Side-chain replacements in a minibinder against a YopX domain protein

This site on a YopX protein domain-containing protein from Bacillota mixes oily and aromatic side chains with charged residues and exposed strand backbone. A binder has to cover the nonpolar surface while giving polar groups partners in place of the water they lose.

Target sequence: MKHTFIFLPGTWNVNGKYYDINGNETLVQGESVIIHSDNLWLNKGYMKLLGDEPIEIRNQYEIIPFQQDFTTWESFNPSIGRLTGRFMVVDDTIISLCVSEDGNYSGSECMIKVSDMLYKSRGFAFKDNEKLSSWSVELTKAN

Starting binder, 63 residues: MSRFTQTVEVPADPTEAQLRRAAEVVAGMAGSFFGPGDVTVEVRDGNRAAAERLLRLMEERRE

A model of the two together, with the target as the first chain:
């Protein structure tokens, strides 16, 4: 399967829902800008937690370019610490697995290609072997 | 560390509940490629106290 998200530079709108352990829903909105340079790919963007007064959190992720169907990513999250993740392409799906440095947070995300302009992403996280969260978002290519 | 910079922007008058919910979502979506990942706070529109409060709430969840 030929992928567009991550594999080509471009801008994607993100819209979806986050669910806490009790099933309480938070609407989220964001943007992901994929930039390719010689030896490094970047995801730059933001996420808004929607409400009367949205809170916006900007982010940047560094991605080692895919050699074949596998690569790694790394981030630091103030609430979890350092995370290391892996991407694997399986047919129409980009699969991510991640773990925190202390091992107590783990998560997975599947980004499923619907078309060249549309991906659906679903994921979850565990902390201390208990479900922490899940989310469901859509990525739509802008311009 | 600096290669994973994040900017947090908060409204002028957020409630404590809004800040705590944001910290919760930041932690819960840490593994999402679209979630926050970062070590630096910068204030865009002038509510430094609220931005610093949000960061403390995020760090409290780690410890």

All structures and binding effects described here are model predictions, and experiments might show something different.

At the start, the binder's first strand pairs with the target backbone at E56 and R58. Its first helix lies against target Y18, L49 and I55, the following loop reaches a largely hydrophobic patch, and its second helix meets target P78 through I80. Each trial modifies the best design so far and is compared with it. Replacements carry forward only when the variant ranks higher.

Trial 1 makes the replacements F33G and P36A, and predicted affinity is about the same. Glycine keeps the backbone hydrogen bonds to target N43 and E109 but gives up the ring's packing against target F5, Y61, F87 and their neighbors. Alanine loses proline's contact with target M47 and I57. The contacts do not explain why these losses cost so little.

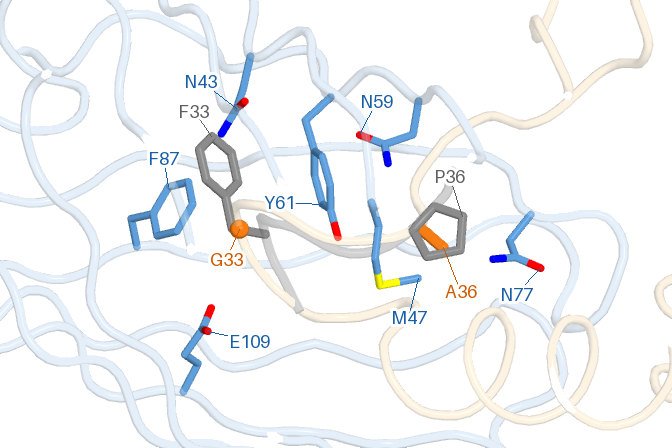
F33G and P36A near target N43, M47, Y61 and F87, with old side chains gray, new ones orange and target residues blue. Only one of the repeated predictions is pictured each time, with dashes for its possible hydrogen bonds; the text follows the consensus of the predictions, so the two can differ.

Trial 2 combines E9Q with R62N and leaves the ranking essentially unchanged. Glutamine preserves the strand pairing while removing both a salt bridge to target R58 and a repulsion from target E56, effects that may cancel. Asparagine still rests against target S79 and I80, though the backbone hydrogen bond to S79 is gone.

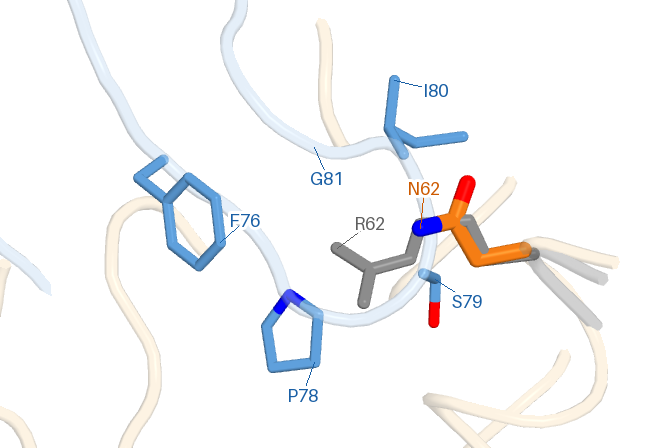
R62N beside target P78, S79 and I80.

Trial 3, with Q18L and M29L, is predicted to bind far more tightly. In the first helix, Q18 only grazes target E53 and I55, whereas leucine settles against both. Binder L29 retains methionine's contacts with target Y18, M47 and W135 and adds I57. The binder's first strand also gains a backbone hydrogen bond from T5 to target Q60 and a contact from F4 to target Y61. Better nonpolar fit is a plausible cause, although neither leucine is tested alone. Both carry forward.

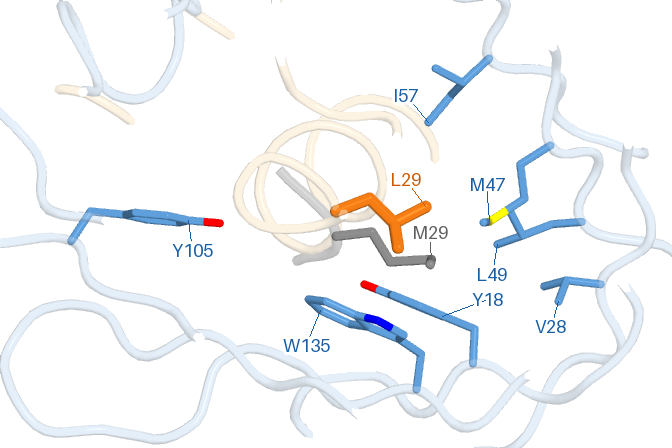
M29L among target Y18, M47, I57 and W135.

Trial 4 introduces G35T and G37W, and the variant ranks much lower. Threonine, like the loop glycine it replaces, hardly meets the target. Tryptophan gains contact with target Y61 and E62, but its backbone hydrogen bond moves from target E74 to F76, and binder P36 leaves target W73. The loop may need the small size or backbone freedom of glycine at one or both positions.

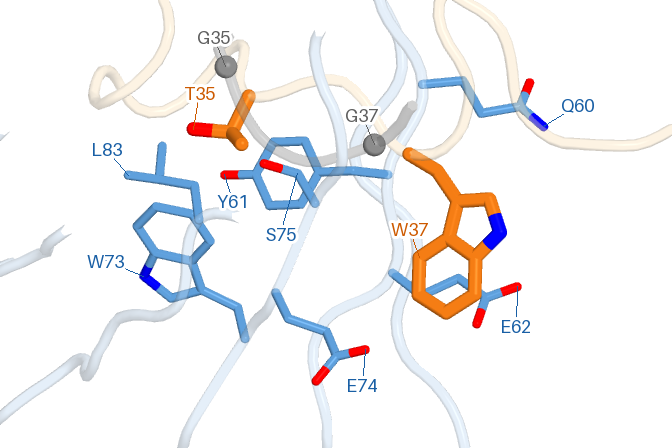
G35T and G37W near target Y61, E62, W73 and E74.

In trial 5, E9K and G28S are predicted to weaken binding sharply. Lysine turns the salt bridge with target R58 into a meeting of positive charges. In the first helix, serine adds a hydrogen bond to target Y18 and contact with target L132, while binder V25 loses its packing against that tyrosine. Repulsion, crowding or both could outweigh the added bond.

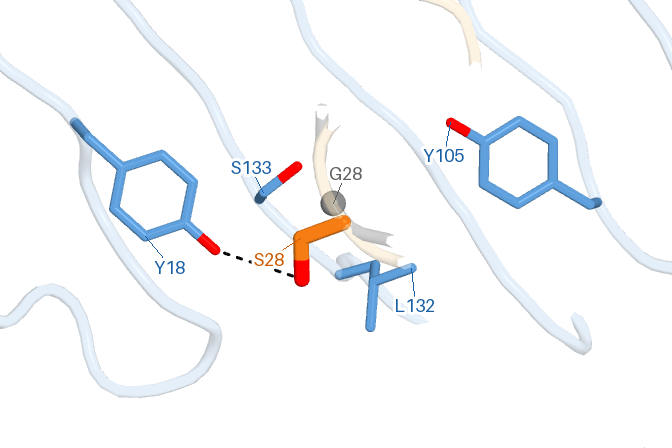
G28S beside target Y18, L132 and S133.

Trial 6 pairs E9Q with E24A and ranks about level. Glutamine again keeps the backbone pairing without the salt bridge. Alanine removes a negative charge from the first helix near target D20 and only brushes target Y18. Relieving that apparent repulsion brings no evident benefit in this combination.

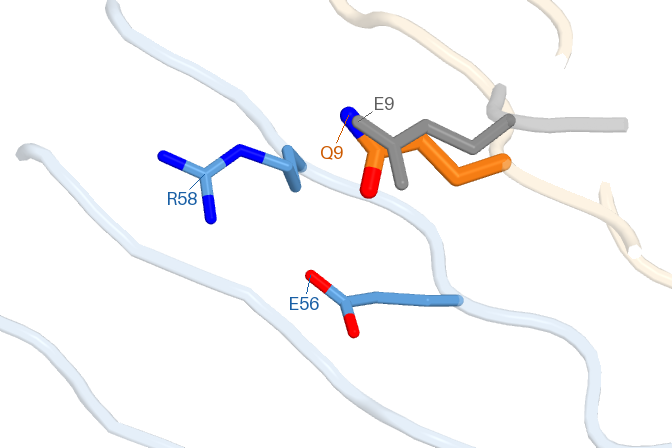
E9Q beside target E56 and R58.

With V8A and P11E in trial 7, predicted affinity is much lower. Neither original residue makes much contact with the target. The new glutamate, in the loop after the first strand, sits near the like charge of target E53, while alanine remains marginal to the interface. Besides that repulsion, losing valine's strand preference and proline's rigidity may unsettle the binder's own fold.

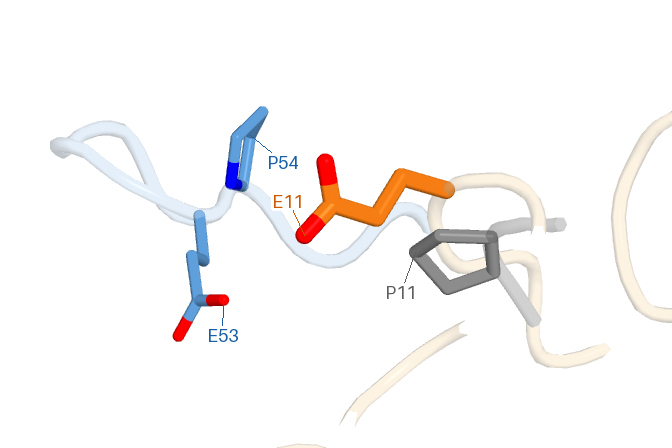
P11E near target E53 and P54.

Trial 8 tests V8E and R62L, which rank far lower. Beforehand, binder R62 lies along target P78 through G81, and V8 scarcely reaches target E56. The variant cannot be placed reliably on the target, so its contacts are unknown. One possibility is that a charge at position 8 disrupts packing within the binder.

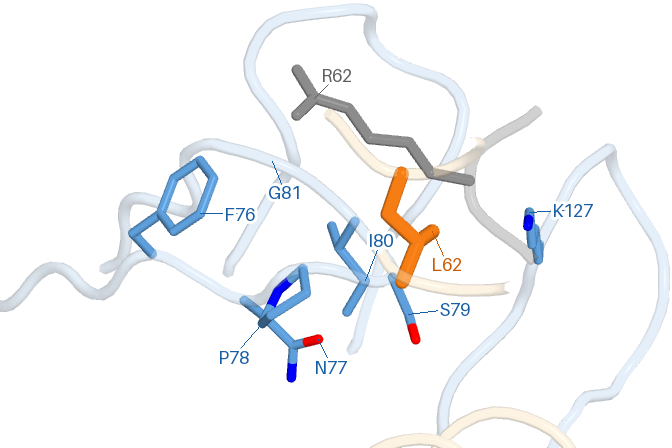
R62L, with the variant laid onto the earlier design's pose, near target P78, S79, I80 and G81.

Trial 9, carrying E9A and F34L, is predicted to bind more weakly. In the binder's loop, F34 spans target V14, G45, Y46 and M47, of which leucine reaches only M47. Alanine keeps the strand pairing but loses all contact with target R58. Since E9Q variants tolerate losing the salt bridge, reduced coverage at position 34 is a reasonable suspect, though alanine may contribute.

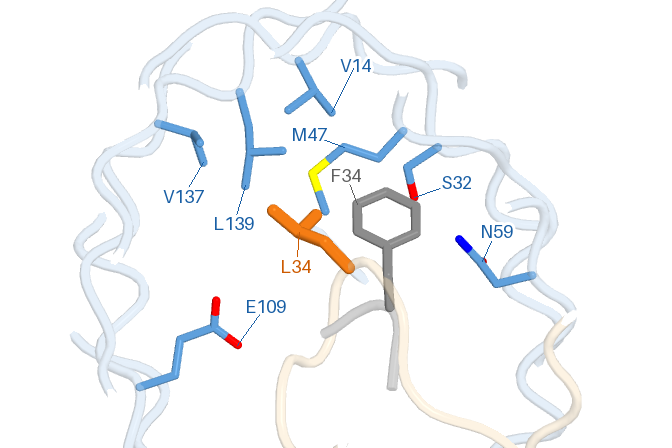
F34L near target V14, M47 and N59.

Trial 10 makes R21S and V39K, and the ranking falls steeply. Binder R21, in the first helix, hydrogen-bonds to target T26 and leans on I55, while binder V39, in the second strand, contacts target N77 and P78. No dependable bound arrangement emerges for the variant. Serine is probably too short to do arginine's job, and lysine may suit valine's snug position poorly.

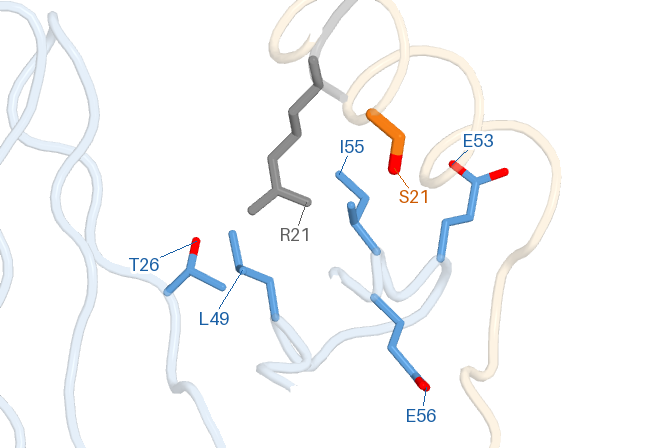
R21S, with the variant laid onto the earlier design's pose, near target T26, L49 and I55.

For trial 11, R21T and F34T give much lower predicted affinity. They remove the arginine that reaches target T26 and the ring that covers target V14 and M47. The new pose is too uncertain to interpret, but small, polar threonine seems an unlikely substitute for either long reach or broad hydrophobic surface.

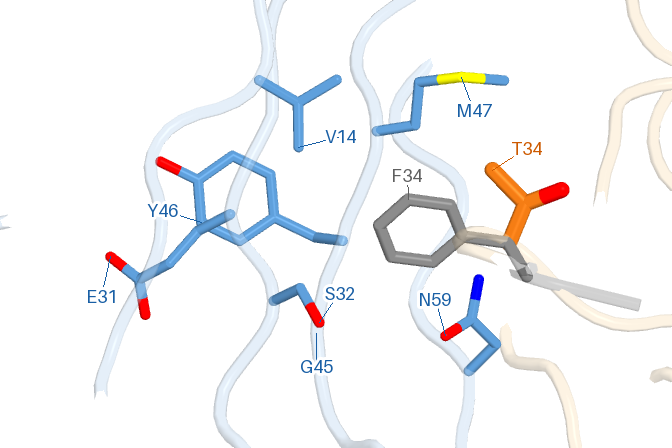
F34T near target V14, G45, Y46 and M47.

Trial 12 brings S2N and P36A, which are predicted to strengthen binding. Near the binder's N terminus, serine makes only glancing contact with target E62, whereas asparagine hydrogen-bonds to target T71 and the backbone of I64 and T72. Next door, binder R3 pairs with the backbone of target E62, and binder F4 gains target I63. Alanine keeps proline's contact with target W73 and trades packing against target Y61 for a backbone hydrogen bond. Firmer anchoring of the first strand may explain the gain, but P36A, also present in trial 1, is never tested alone. Both replacements join the best design so far.

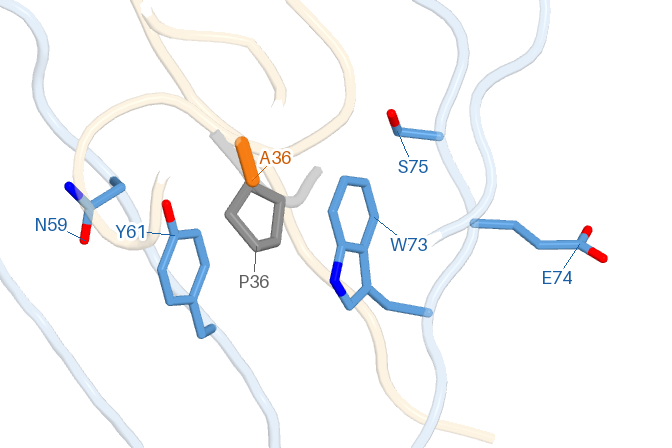
P36A beside target Y61 and W73.

Trial 13, with F4L and V26F, ranks lower. Binder F4 nestles among target Y61, I63, W73 and F87, while leucine finds no lasting contact. In the first helix, the new phenylalanine reaches target M47, L49, I55 and I57, much more than valine does. However, the pose shifts and binder N2 loses its hydrogen bonds, suggesting that the added packing fails to repay the loss of the N-terminal anchor.

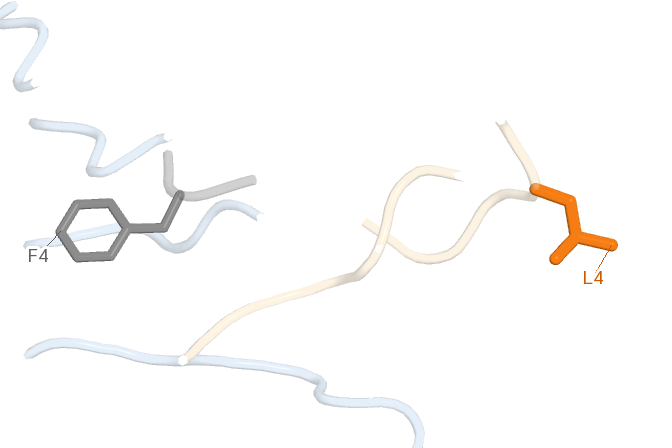
F4L, with the old binder laid onto the new pose and no target residue close enough to draw.

In trial 14, P14Q and A30V are predicted to bind far more weakly. Loop position 14 goes from slight contact with target E53 to nothing steady. At the end of the first helix, alanine rests on target Y105, whereas valine meets target I80, L83 and A125. Binder R3 also loses its salt bridge to target E62. A branched side chain may displace the helix, or losing proline may loosen the loop.

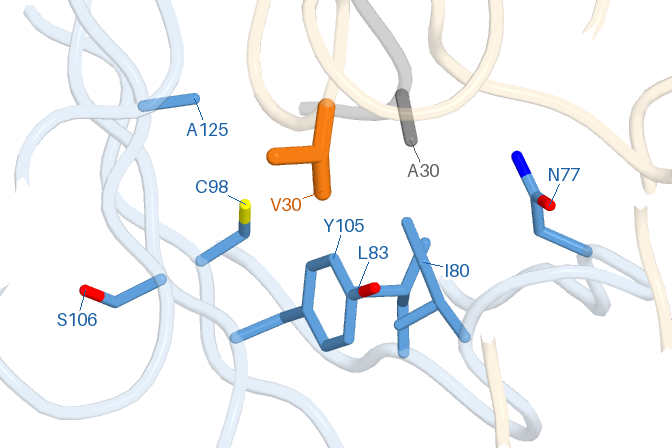
A30V among target I80, L83, Y105 and A125.

Trial 15 combines D38E and R62V, and predicted affinity drops greatly. In the second strand, aspartate contacts target S75 and hydrogen-bonds to the backbone of F76, while the longer glutamate merely lies against F76. Valine loses arginine's hold on target F76, S79 and I80. Both replacements appear to loosen the grip on the same stretch of target.

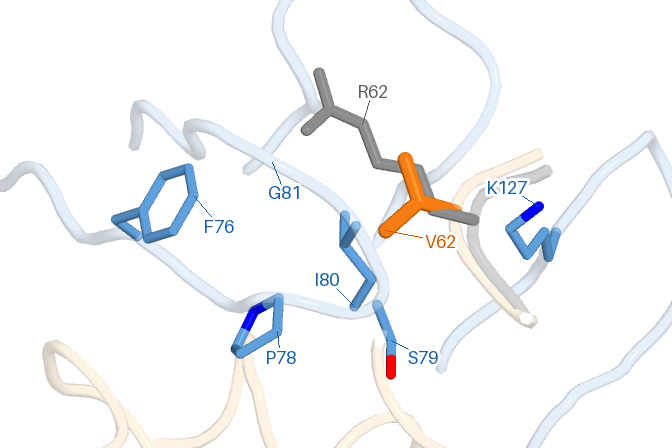
R62V near target F76, S79 and I80.

Trial 16 uses E9N and E59D and ranks much lower. Asparagine keeps the strand pairing but loses the salt bridge to target R58, and either acid at position 59 only skims target P78. Binder F4 also slips from target I63 and F87. Given the tolerance for E9Q, the local contacts explain little, although asparagine in a strand and aspartate in a helix can both be destabilizing.

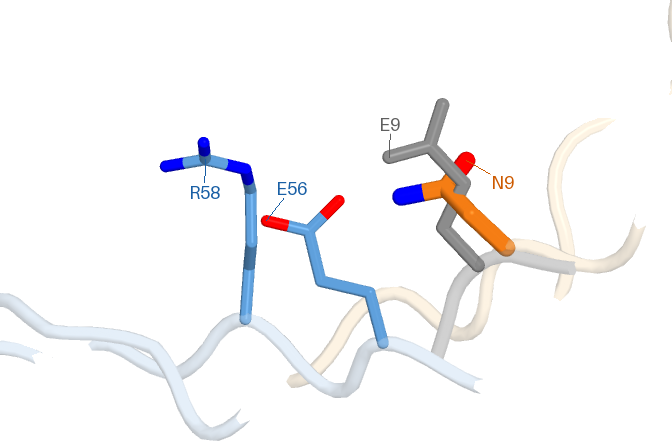
E9N beside target E56 and R58.

In trial 17, F4H and E59R are predicted to weaken binding greatly. Of phenylalanine's partners, the more polar histidine retains only target Y61, and binder N2 loses its hydrogen bonds. Position 59 stays at the fringe, near target P78. The resemblance to trial 13 suggests that F4 helps hold the N terminus in place, though both trials include a second replacement.

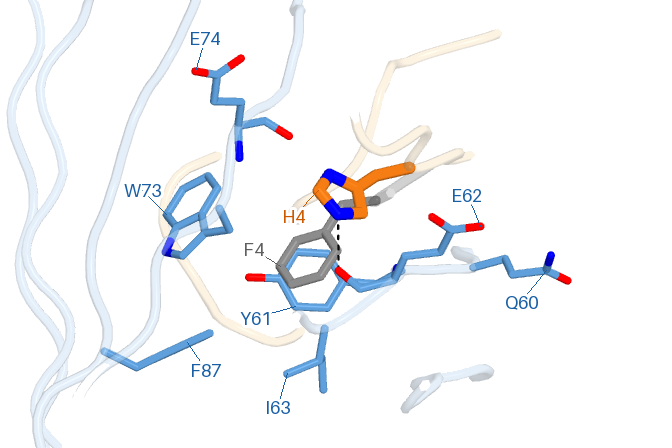
F4H near target Y61, I63, W73 and F87.

The best design overall comes from trial 12. It carries S2N, Q18L, M29L and P36A, has a confidently modelled interface, and is predicted to bind far more tightly than the start.

Final sequence: MNRFTQTVEVPADPTEALLRRAAEVVAGLAGSFFGAGDVTVEVRDGNRAAAERLLRLMEERRE

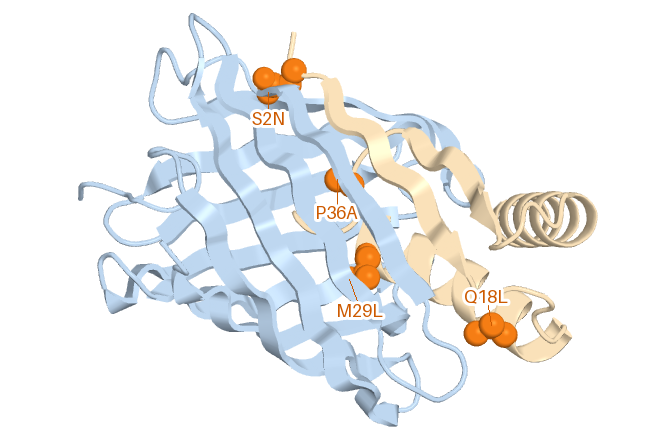
The final complex, with the target pale blue, the binder pale orange and the side chains of S2N, Q18L, M29L and P36A as orange spheres.

Against this target, the predictions favor a binder whose first strand pairs along target E56 to E62, anchored by a hydrogen-bonding asparagine at position 2 and a phenylalanine at 4. In the first helix, they favor leucines at 18 and 29 against target I55, Y18 and W135, a long arginine at 21, and very small residues at 28 and 30. The binder's loop fares best with phenylalanine at 34 and glycines flanking alanine at 36, while binder D38, V39 and R62 cover target S75 to I80. Glutamine at 9 and asparagine at 62 are tolerated in earlier designs, and binder F33 may matter less than its extensive packing suggests.

The predictions disfavor variants that place like charges beside target E53 or R58, add bulk at the small positions, remove the phenylalanines at 4 or 34, or put charges in place of the strand valines at 8 and 39. Because the replacements come in pairs, each preference at a single position remains an inference.